Side-chain replacements in a nanobody against a bacterial carrier domain-containing protein

The site on this bacterial carrier domain-containing protein posed a mixed chemical problem. Its largely helical surface placed leucines and isoleucines beside aspartates and glutamates, so a binder had to cover hydrophobic side chains while leaving nearby carboxylates with water or polar partners.

Target sequence: MTVREQISDYIRELTHEPVTDPSLNLFEAGLLTSLDVLDLISFLEETFRVSISEDDVNMESLGTMNGVVSLVERLRA

Starting nanobody sequence: EVQLVESGGRLVRTGGSLRLSCAASGFTDSIRATGWFRQAPGKEREVVAAINRSGRFTWHADFVKGRFTISRDNAKNTVYLQMNSLKPEDTAVYYCAAIAAYDKYRRWGYWGQGTQVTVSS

The predicted pose of the binder on its target:
């Protein structure tokens, strides 16, 4: 499975909704809470074998499916 | 499967301190997050604090900020809740819970049996 496919599956299960707009901000839409970020960080680090820093924990990087995919691709490069 | 066992709950006076422990066993490598919840009689269970797998990121409910601190010792597979400045309203059964990597619904699917904390005036 591609990086995008794995993140898309995770986000669908986390939000309990199909997210069809990859630029939708999941926190502004009320689909994610700050508590959910803890699970998301662990998921990304485990699944893609990357290390997420404090600087990566922001709405641009973690607020949308596109942002999360871009973060993972950057950290694996 | 993951098993969680809480310990440390007891009677303490208002203003006192207490540390709860949550020891994890079984498939502990699958744990993504561990949290402390509490339930007072007649109330709904509520999340108190949570910590990610590495221990680098934590979350605390506003009603405990500055008083309670969650931490983790990965070598012992144990999560702690340090409770300071305890108040009678903190009286509850405290539960340890975990989210596992194989849980497709991203829910708190693993729970300890609870430990009673009672804060007297």
């Amino acid at each position: 499975m591609t990086v995008r496919e794995q993140i898309s599956d995770y986000i669908r299960e986390l939000t309990h909704e199909p997210v069809t707009d990859p630029s939708l901000n999941l926190f502004e839409a009320g689909l994610l809470t700050s508590l959910d970020v803890l699970d998301l960080i662990s998921f990304l680090e485990e699944t893609f074998r990357v290390s997420i820093s404090e600087d990566d924990v922001n709405m641009e990087s973690l607020g949308t499916m596109n942002g999360v995919v871009s973060l993972v691709e950057r950290l694996r490069a | 499967e993951v098993q969680l066992v809480e310990s440390g709950g007891r009677l303490v006076r208002t203003g006192g301190s207490l540390r709860l422990s949550c020891a994890a066993s079984g498939f502990t490598d699958s744990i993504r997050a561990t949290g402390w919840f509490r339930q007072a009689p007649g109330k709904e269970r509520e999340v108190v604090a949570a910590i990610n797998r590495s221990g680098r990121f934590t979350w605390h409910a506003d009603f405990v900020k500055g008083r309670f601190t969650i931490s983790r010792d990965n070598a012992k597979n144990t999560v702690y809740l340090q409770m300071n400045s305890l108040k009678p309203e903190d009286t509850a059964v405290y539960y340890c819970a975990a989210i596992a990597a194989y849980d497709k619904y991203r829910r708190w699917g693993y729970w300890g049996q609870g430990t009673q904390v009672t804060v007297s005036s």

All structures and effects came from computation rather than experiment. Residues were numbered sequentially along each chain, not by an antibody scheme. Each mutant was made from, and compared with, the best design so far.

The R53A mutant, in CDR2, scored about level with the starting design and was not kept. Arg53 had formed a salt bridge with target Glu46 and a backbone hydrogen bond to target Ser42. Alanine retained only the hydrogen bond, suggesting that the charge pair added little here.

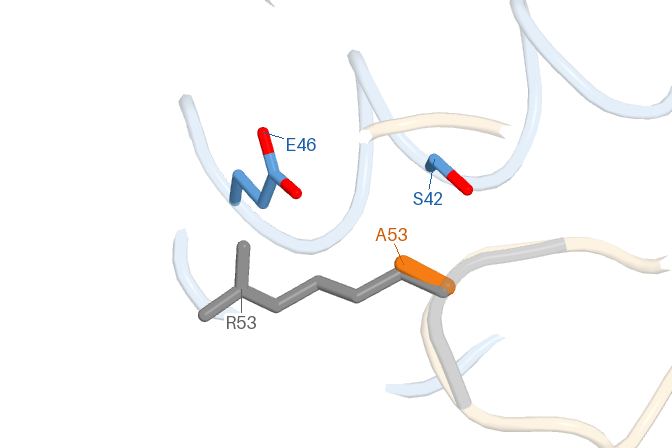
R53A beside target Ser42 and Glu46, with the old side chain gray, the new one orange and target residues blue. Here and below, any dashes link polar atoms that lie close in one sampled model; the text follows the consensus of the predictions, so the two can differ.

T58L, also in CDR2, left predicted binding essentially unchanged and was set aside. Threonine and leucine both only grazed target Leu38, so the added hydrophobic surface apparently went unused.

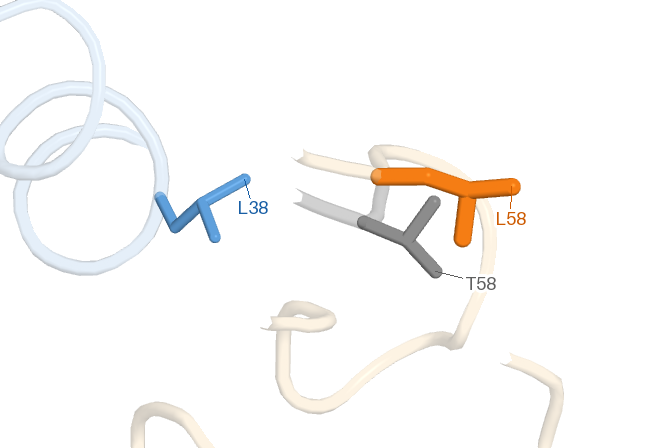
T58L beside target Leu38.

The CDR2 mutant R56E was predicted to bind more weakly. Arg56 had paired with target Glu45 and donated a hydrogen bond to the backbone of target Ile52. The mutant could not be placed reliably, but glutamate would be expected to repel Glu45 and could not donate that bond.

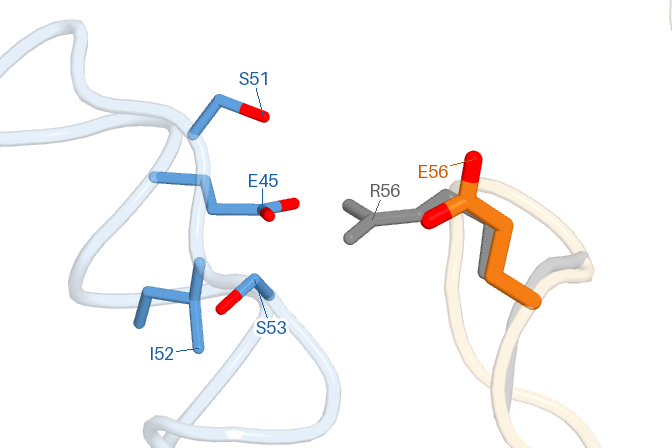
R56E laid onto the earlier design's pose, with target Glu45, Ser51, Ile52 and Ser53.

N52A, in CDR2, scored above the starting design and became the best design so far. Both side chains rested against target Leu38. Alanine probably suited this hydrophobic neighbor because it kept the contact without burying a polar amide.

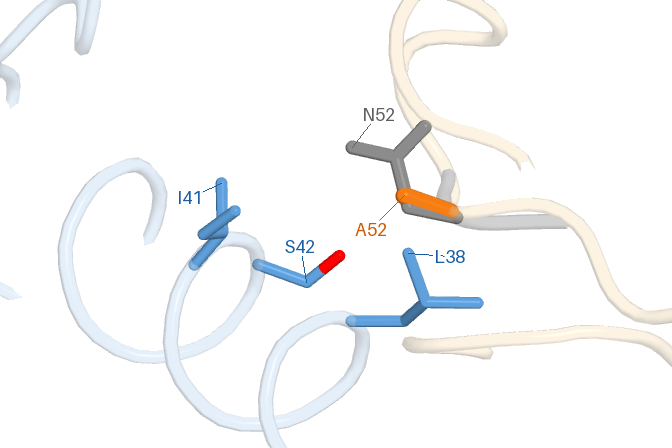
N52A with target Leu38, Ile41 and Ser42.

With I99K in CDR3, the nanobody was expected to be a weaker binder. Lysine kept isoleucine's contact with target Asp39 and added a salt bridge, but binder Arg53 lost its backbone hydrogen bond to target Ser42. The new pair may not have repaid that loss and the cost of desolvating lysine.

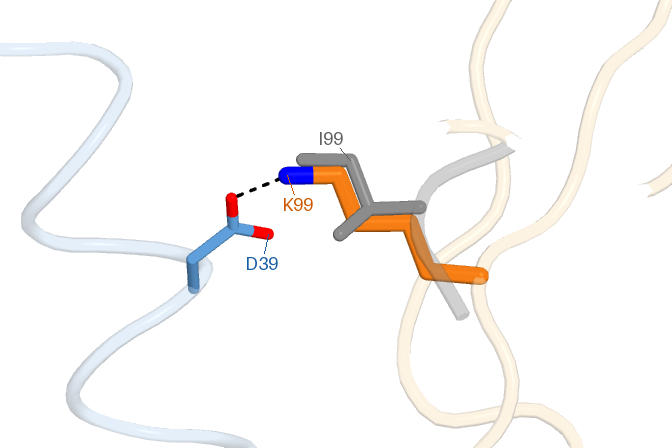
I99K beside target Asp39.

R53A, now made alongside Ala52, scored below the best design so far. In that design, Arg53 held only its backbone hydrogen bond to target Ser42, which alanine could in principle preserve. The mutant gave no dependable pose, and the contacts did not explain the decline.

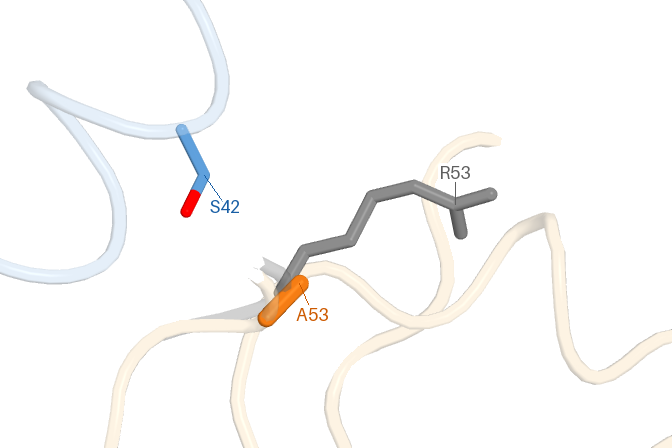
R53A in the Ala52 background, with target Ser42.

R53S was predicted to bind far more weakly. Again the binding mode was uncertain, leaving the fate of the hydrogen bond to target Ser42 unknown. In this background arginine may have helped through loop shape or general attraction to the acidic surface.

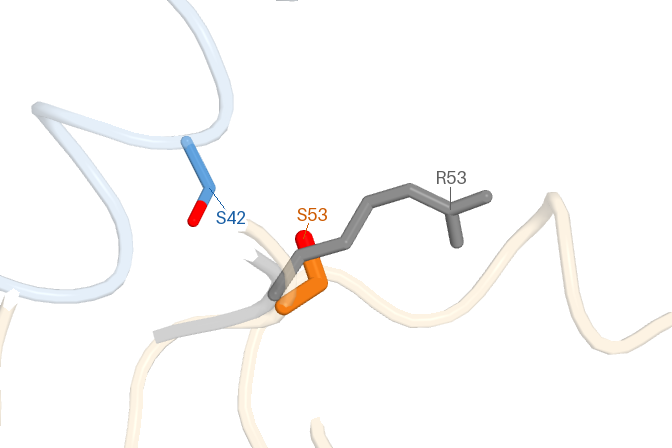
R53S laid onto the earlier design's pose, with target Ser42.

The CDR1 replacement A33V scored far above the best design so far and was carried forward with N52A. Ala33 had made no consistent contact, whereas valine reached target Leu38 and Asp39. Its additional methyl groups probably filled a gap, outweighing the loss of contact between binder Ile99 and target Asp39.

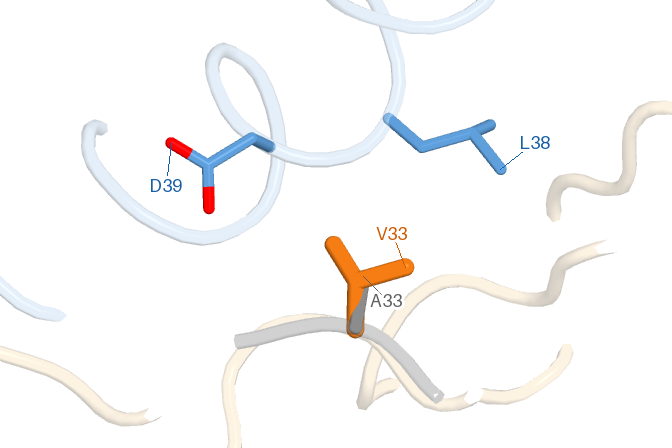
A33V with target Leu38 and Asp39.

A50K, in CDR2, was expected to give a much weaker binder. Ala50 had lightly touched target Leu35 and Leu38. No reliable pose emerged for lysine, whose long, charged side chain was presumably hard to accommodate beside these leucines.

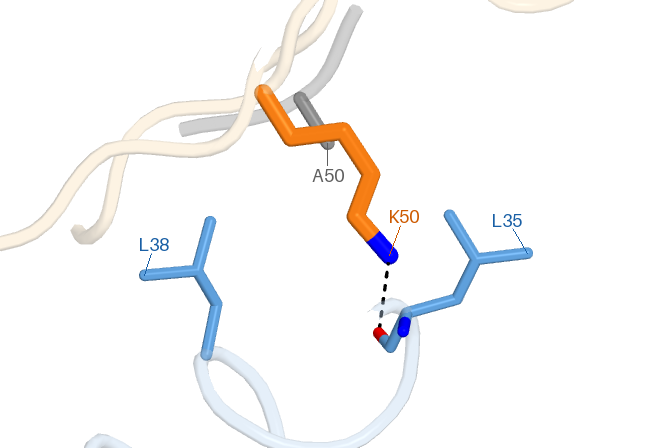
A50K laid onto the earlier design's pose, with target Leu35 and Leu38.

T58V made no appreciable difference to predicted binding and was not adopted. Like threonine and leucine at this CDR2 position, valine merely brushed target Leu38, consistent with a place at the margin of the interface.

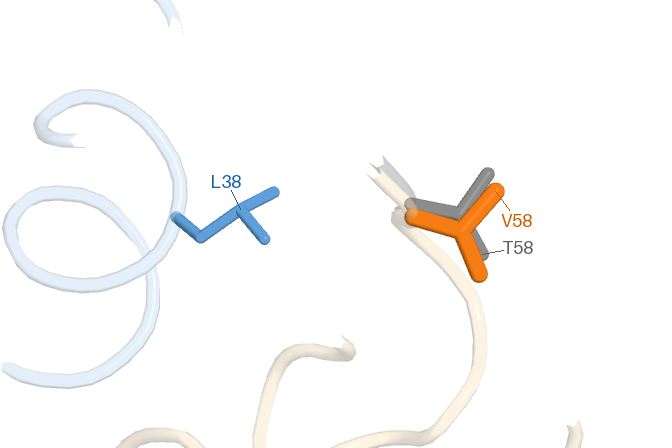
T58V beside target Leu38.

The CDR3 mutant R106G scored on a par with the best design so far, which stayed unchanged. Arg106 had lain against target Glu13, while glycine only skimmed target Leu14 and Asp39. The arginine's salt bridges in the starting design were already absent, perhaps explaining why its removal cost so little.

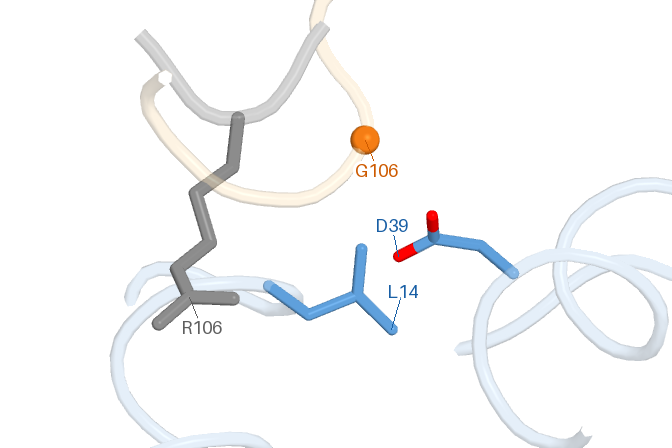
R106G with target Leu14 and Asp39, the old binder laid onto the new pose.

A50L scored far below the best design so far. Leucine pressed against target Leu35 and Leu38, which alanine had scarcely reached. Although the chemistry matched, the space was probably too small to take the larger side chain without strain.

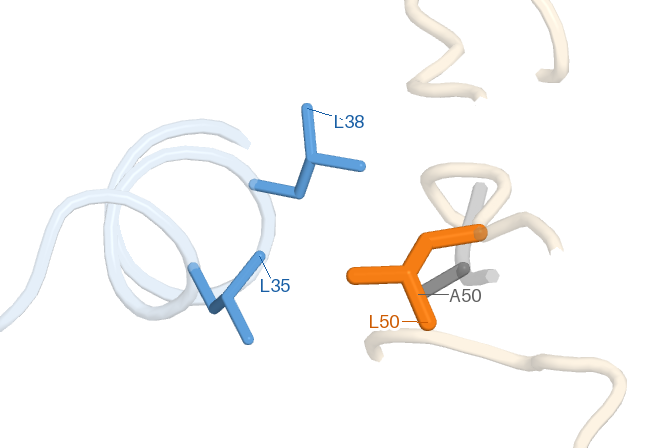
A50L with target Leu35 and Leu38.

Weaker binding was predicted for A52I. Isoleucine still met target Leu38, but binder Arg53 lost its hydrogen bond to target Ser42 and its salt bridge with target Glu46, and binder Phe57 lost contact with target Ser53. Bulk at position 52 appeared to displace CDR2, in keeping with alanine's advantage over asparagine.

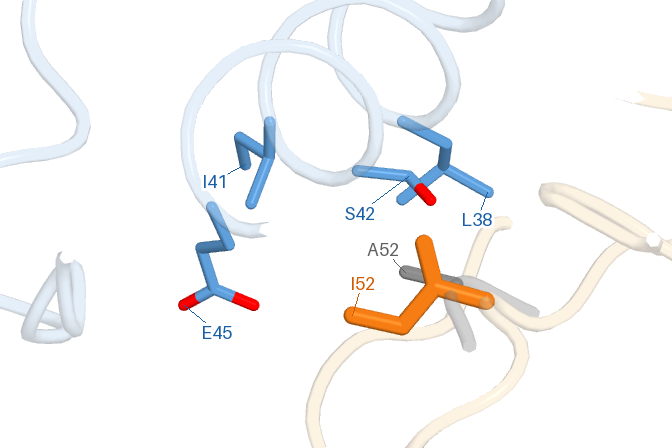
A52I with target Leu38, Ile41, Ser42 and Glu45.

The A50I mutant was predicted to bind much more weakly. Isoleucine made fuller contact than alanine with target Leu35 and Leu38, and binder Lys104 gained a salt bridge with target Glu13. Since lysine, leucine and isoleucine all fared poorly at position 50, size was the likeliest common cause.

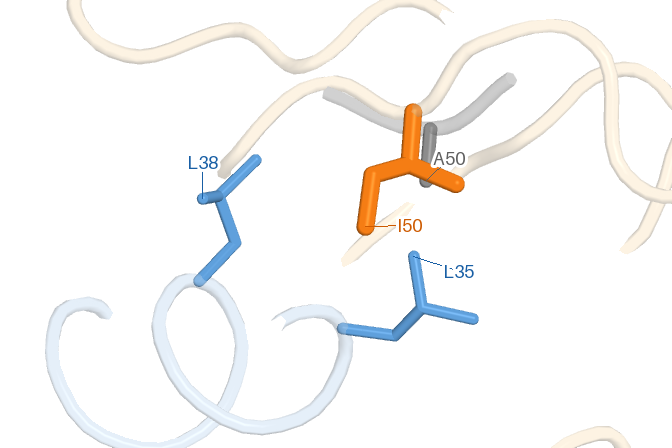
A50I with target Leu35 and Leu38.

R32K, in CDR1, was expected to be a far weaker binder. Lysine preserved the salt bridge with target Asp39 and the backbone hydrogen bond to target Ser42, but lacked arginine's packing against target Asp39 and Phe43. Binder Ala52 also lost contact with target Leu38, and binder Arg53 its hydrogen bond to Ser42. Charge alone seemed insufficient, and arginine's broad guanidinium group may have helped seat both loops.

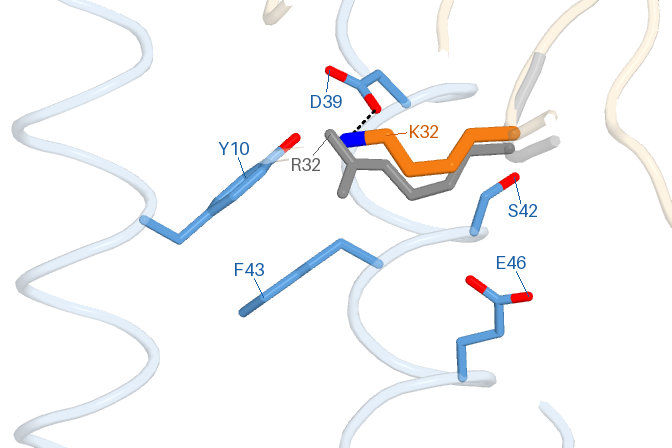
R32K with target Tyr10, Asp39, Ser42, Phe43 and Glu46.

R53A, repeated with both Val33 and Ala52 present, scored about the same as the best design so far and was not kept. Alanine gave up the packing and salt bridge with target Glu46 but maintained the backbone hydrogen bond to target Ser42. Its effect thus depended on background, and the added packing of binder Val33 may have made arginine dispensable again.

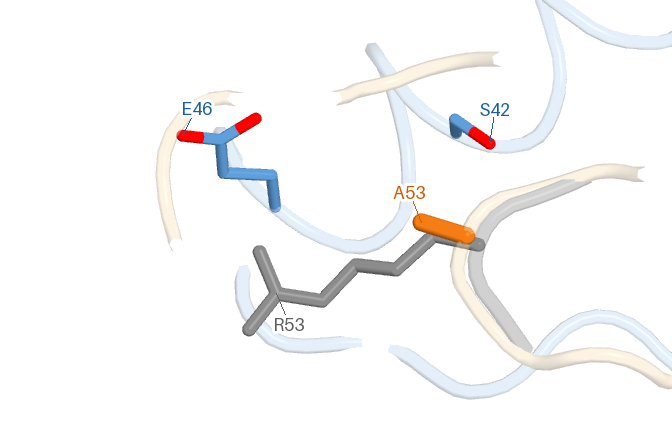
R53A in the Val33 and Ala52 background, with target Ser42 and Glu46.

The CDR2 replacement F57V scored below the best design so far. Phe57 had covered target Ile41, Ser53, Glu54 and Val57, and valine exchanged the Ser53 contact for one with target Leu38. Binder Thr58 gained a backbone hydrogen bond to Glu54, while the salt bridge to target Glu46 passed from binder Arg53 to Arg32. These adjustments apparently could not replace the ring's broad surface.

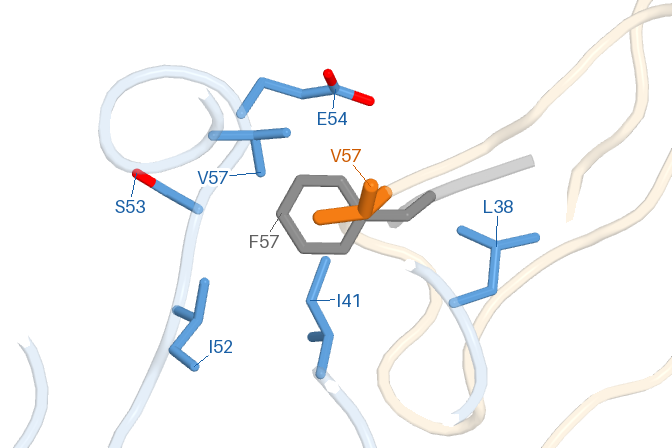
F57V with target Leu38, Ile41, Ile52, Ser53, Glu54 and Val57.

For F57H, predicted binding was about equal, and phenylalanine was retained. Histidine lay against target Ile41, Ser53 and Glu54, missing Val57 but hydrogen bonding to Glu54 and the backbone of target Ile52. Target Glu46 again switched from binder Arg53 to Arg32. A flat ring seemed to be the useful feature, with polar bonds perhaps offsetting reduced hydrophobic contact.

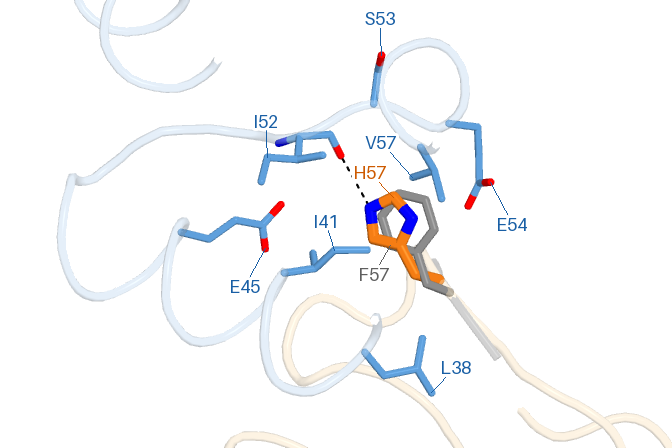
F57H with target Leu38, Ile41, Glu45, Ile52, Ser53, Glu54 and Val57.

Y105G, in CDR3, was predicted to bind more tightly and was carried forward. Neither tyrosine nor glycine touched the target consistently, but binder Arg107 gained contact with target Leu14. The benefit was probably indirect, with glycine allowing the loop to settle differently.

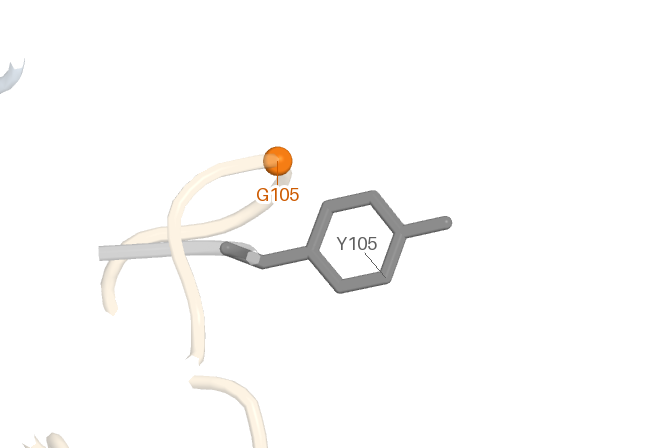
Y105G, with no target residue near enough to be drawn.

The best design overall combined A33V, N52A and Y105G. It scored far above the starting design, and its interface was modelled with confidence.

Final sequence: EVQLVESGGRLVRTGGSLRLSCAASGFTDSIRVTGWFRQAPGKEREVVAAIARSGRFTWHADFVKGRFTISRDNAKNTVYLQMNSLKPEDTAVYYCAAIAAYDKGRRWGYWGQGTQVTVSS

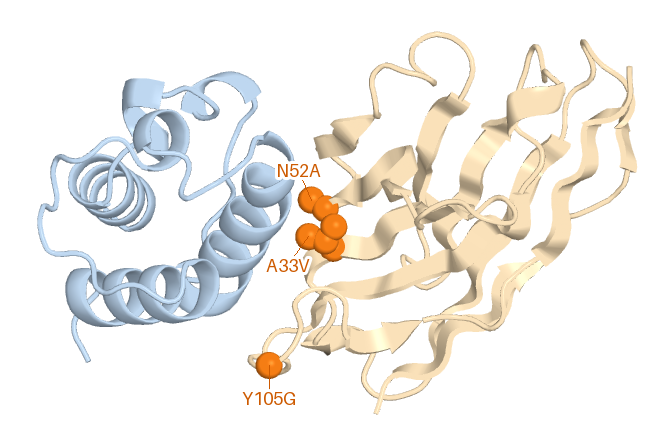
The final complex, with the target pale blue, the binder pale orange and the replacements A33V, N52A and Y105G as orange spheres.

Taken together, the predictions favored closely fitted nonpolar side chains around target Leu35 and Leu38: valine at binder position 33, but only alanine at positions 50 and 52. Binder Val47, in the framework, and Trp59, which also hydrogen bonded to target Ser34, completed this patch, although neither was varied. Around it, the preferred binder residues were Arg32 against target Asp39, Ser42 and Phe43, Arg56 opposite target Glu45, and an aromatic ring at position 57 over target Ile41 and Glu54. Glycine was favored at binder position 105, and in the final model binder Arg107 lay against target Leu14 and paired with target Asp36.

Binder positions 58 and 106 tolerated the replacements tried, while arginine was the safest choice at 53 across backgrounds. The predictions disfavored bulk at 50 or 52, a negative charge at 56, valine at 57, serine at 53 and lysine at 32 or 99, even where a replacement added contacts or a salt bridge.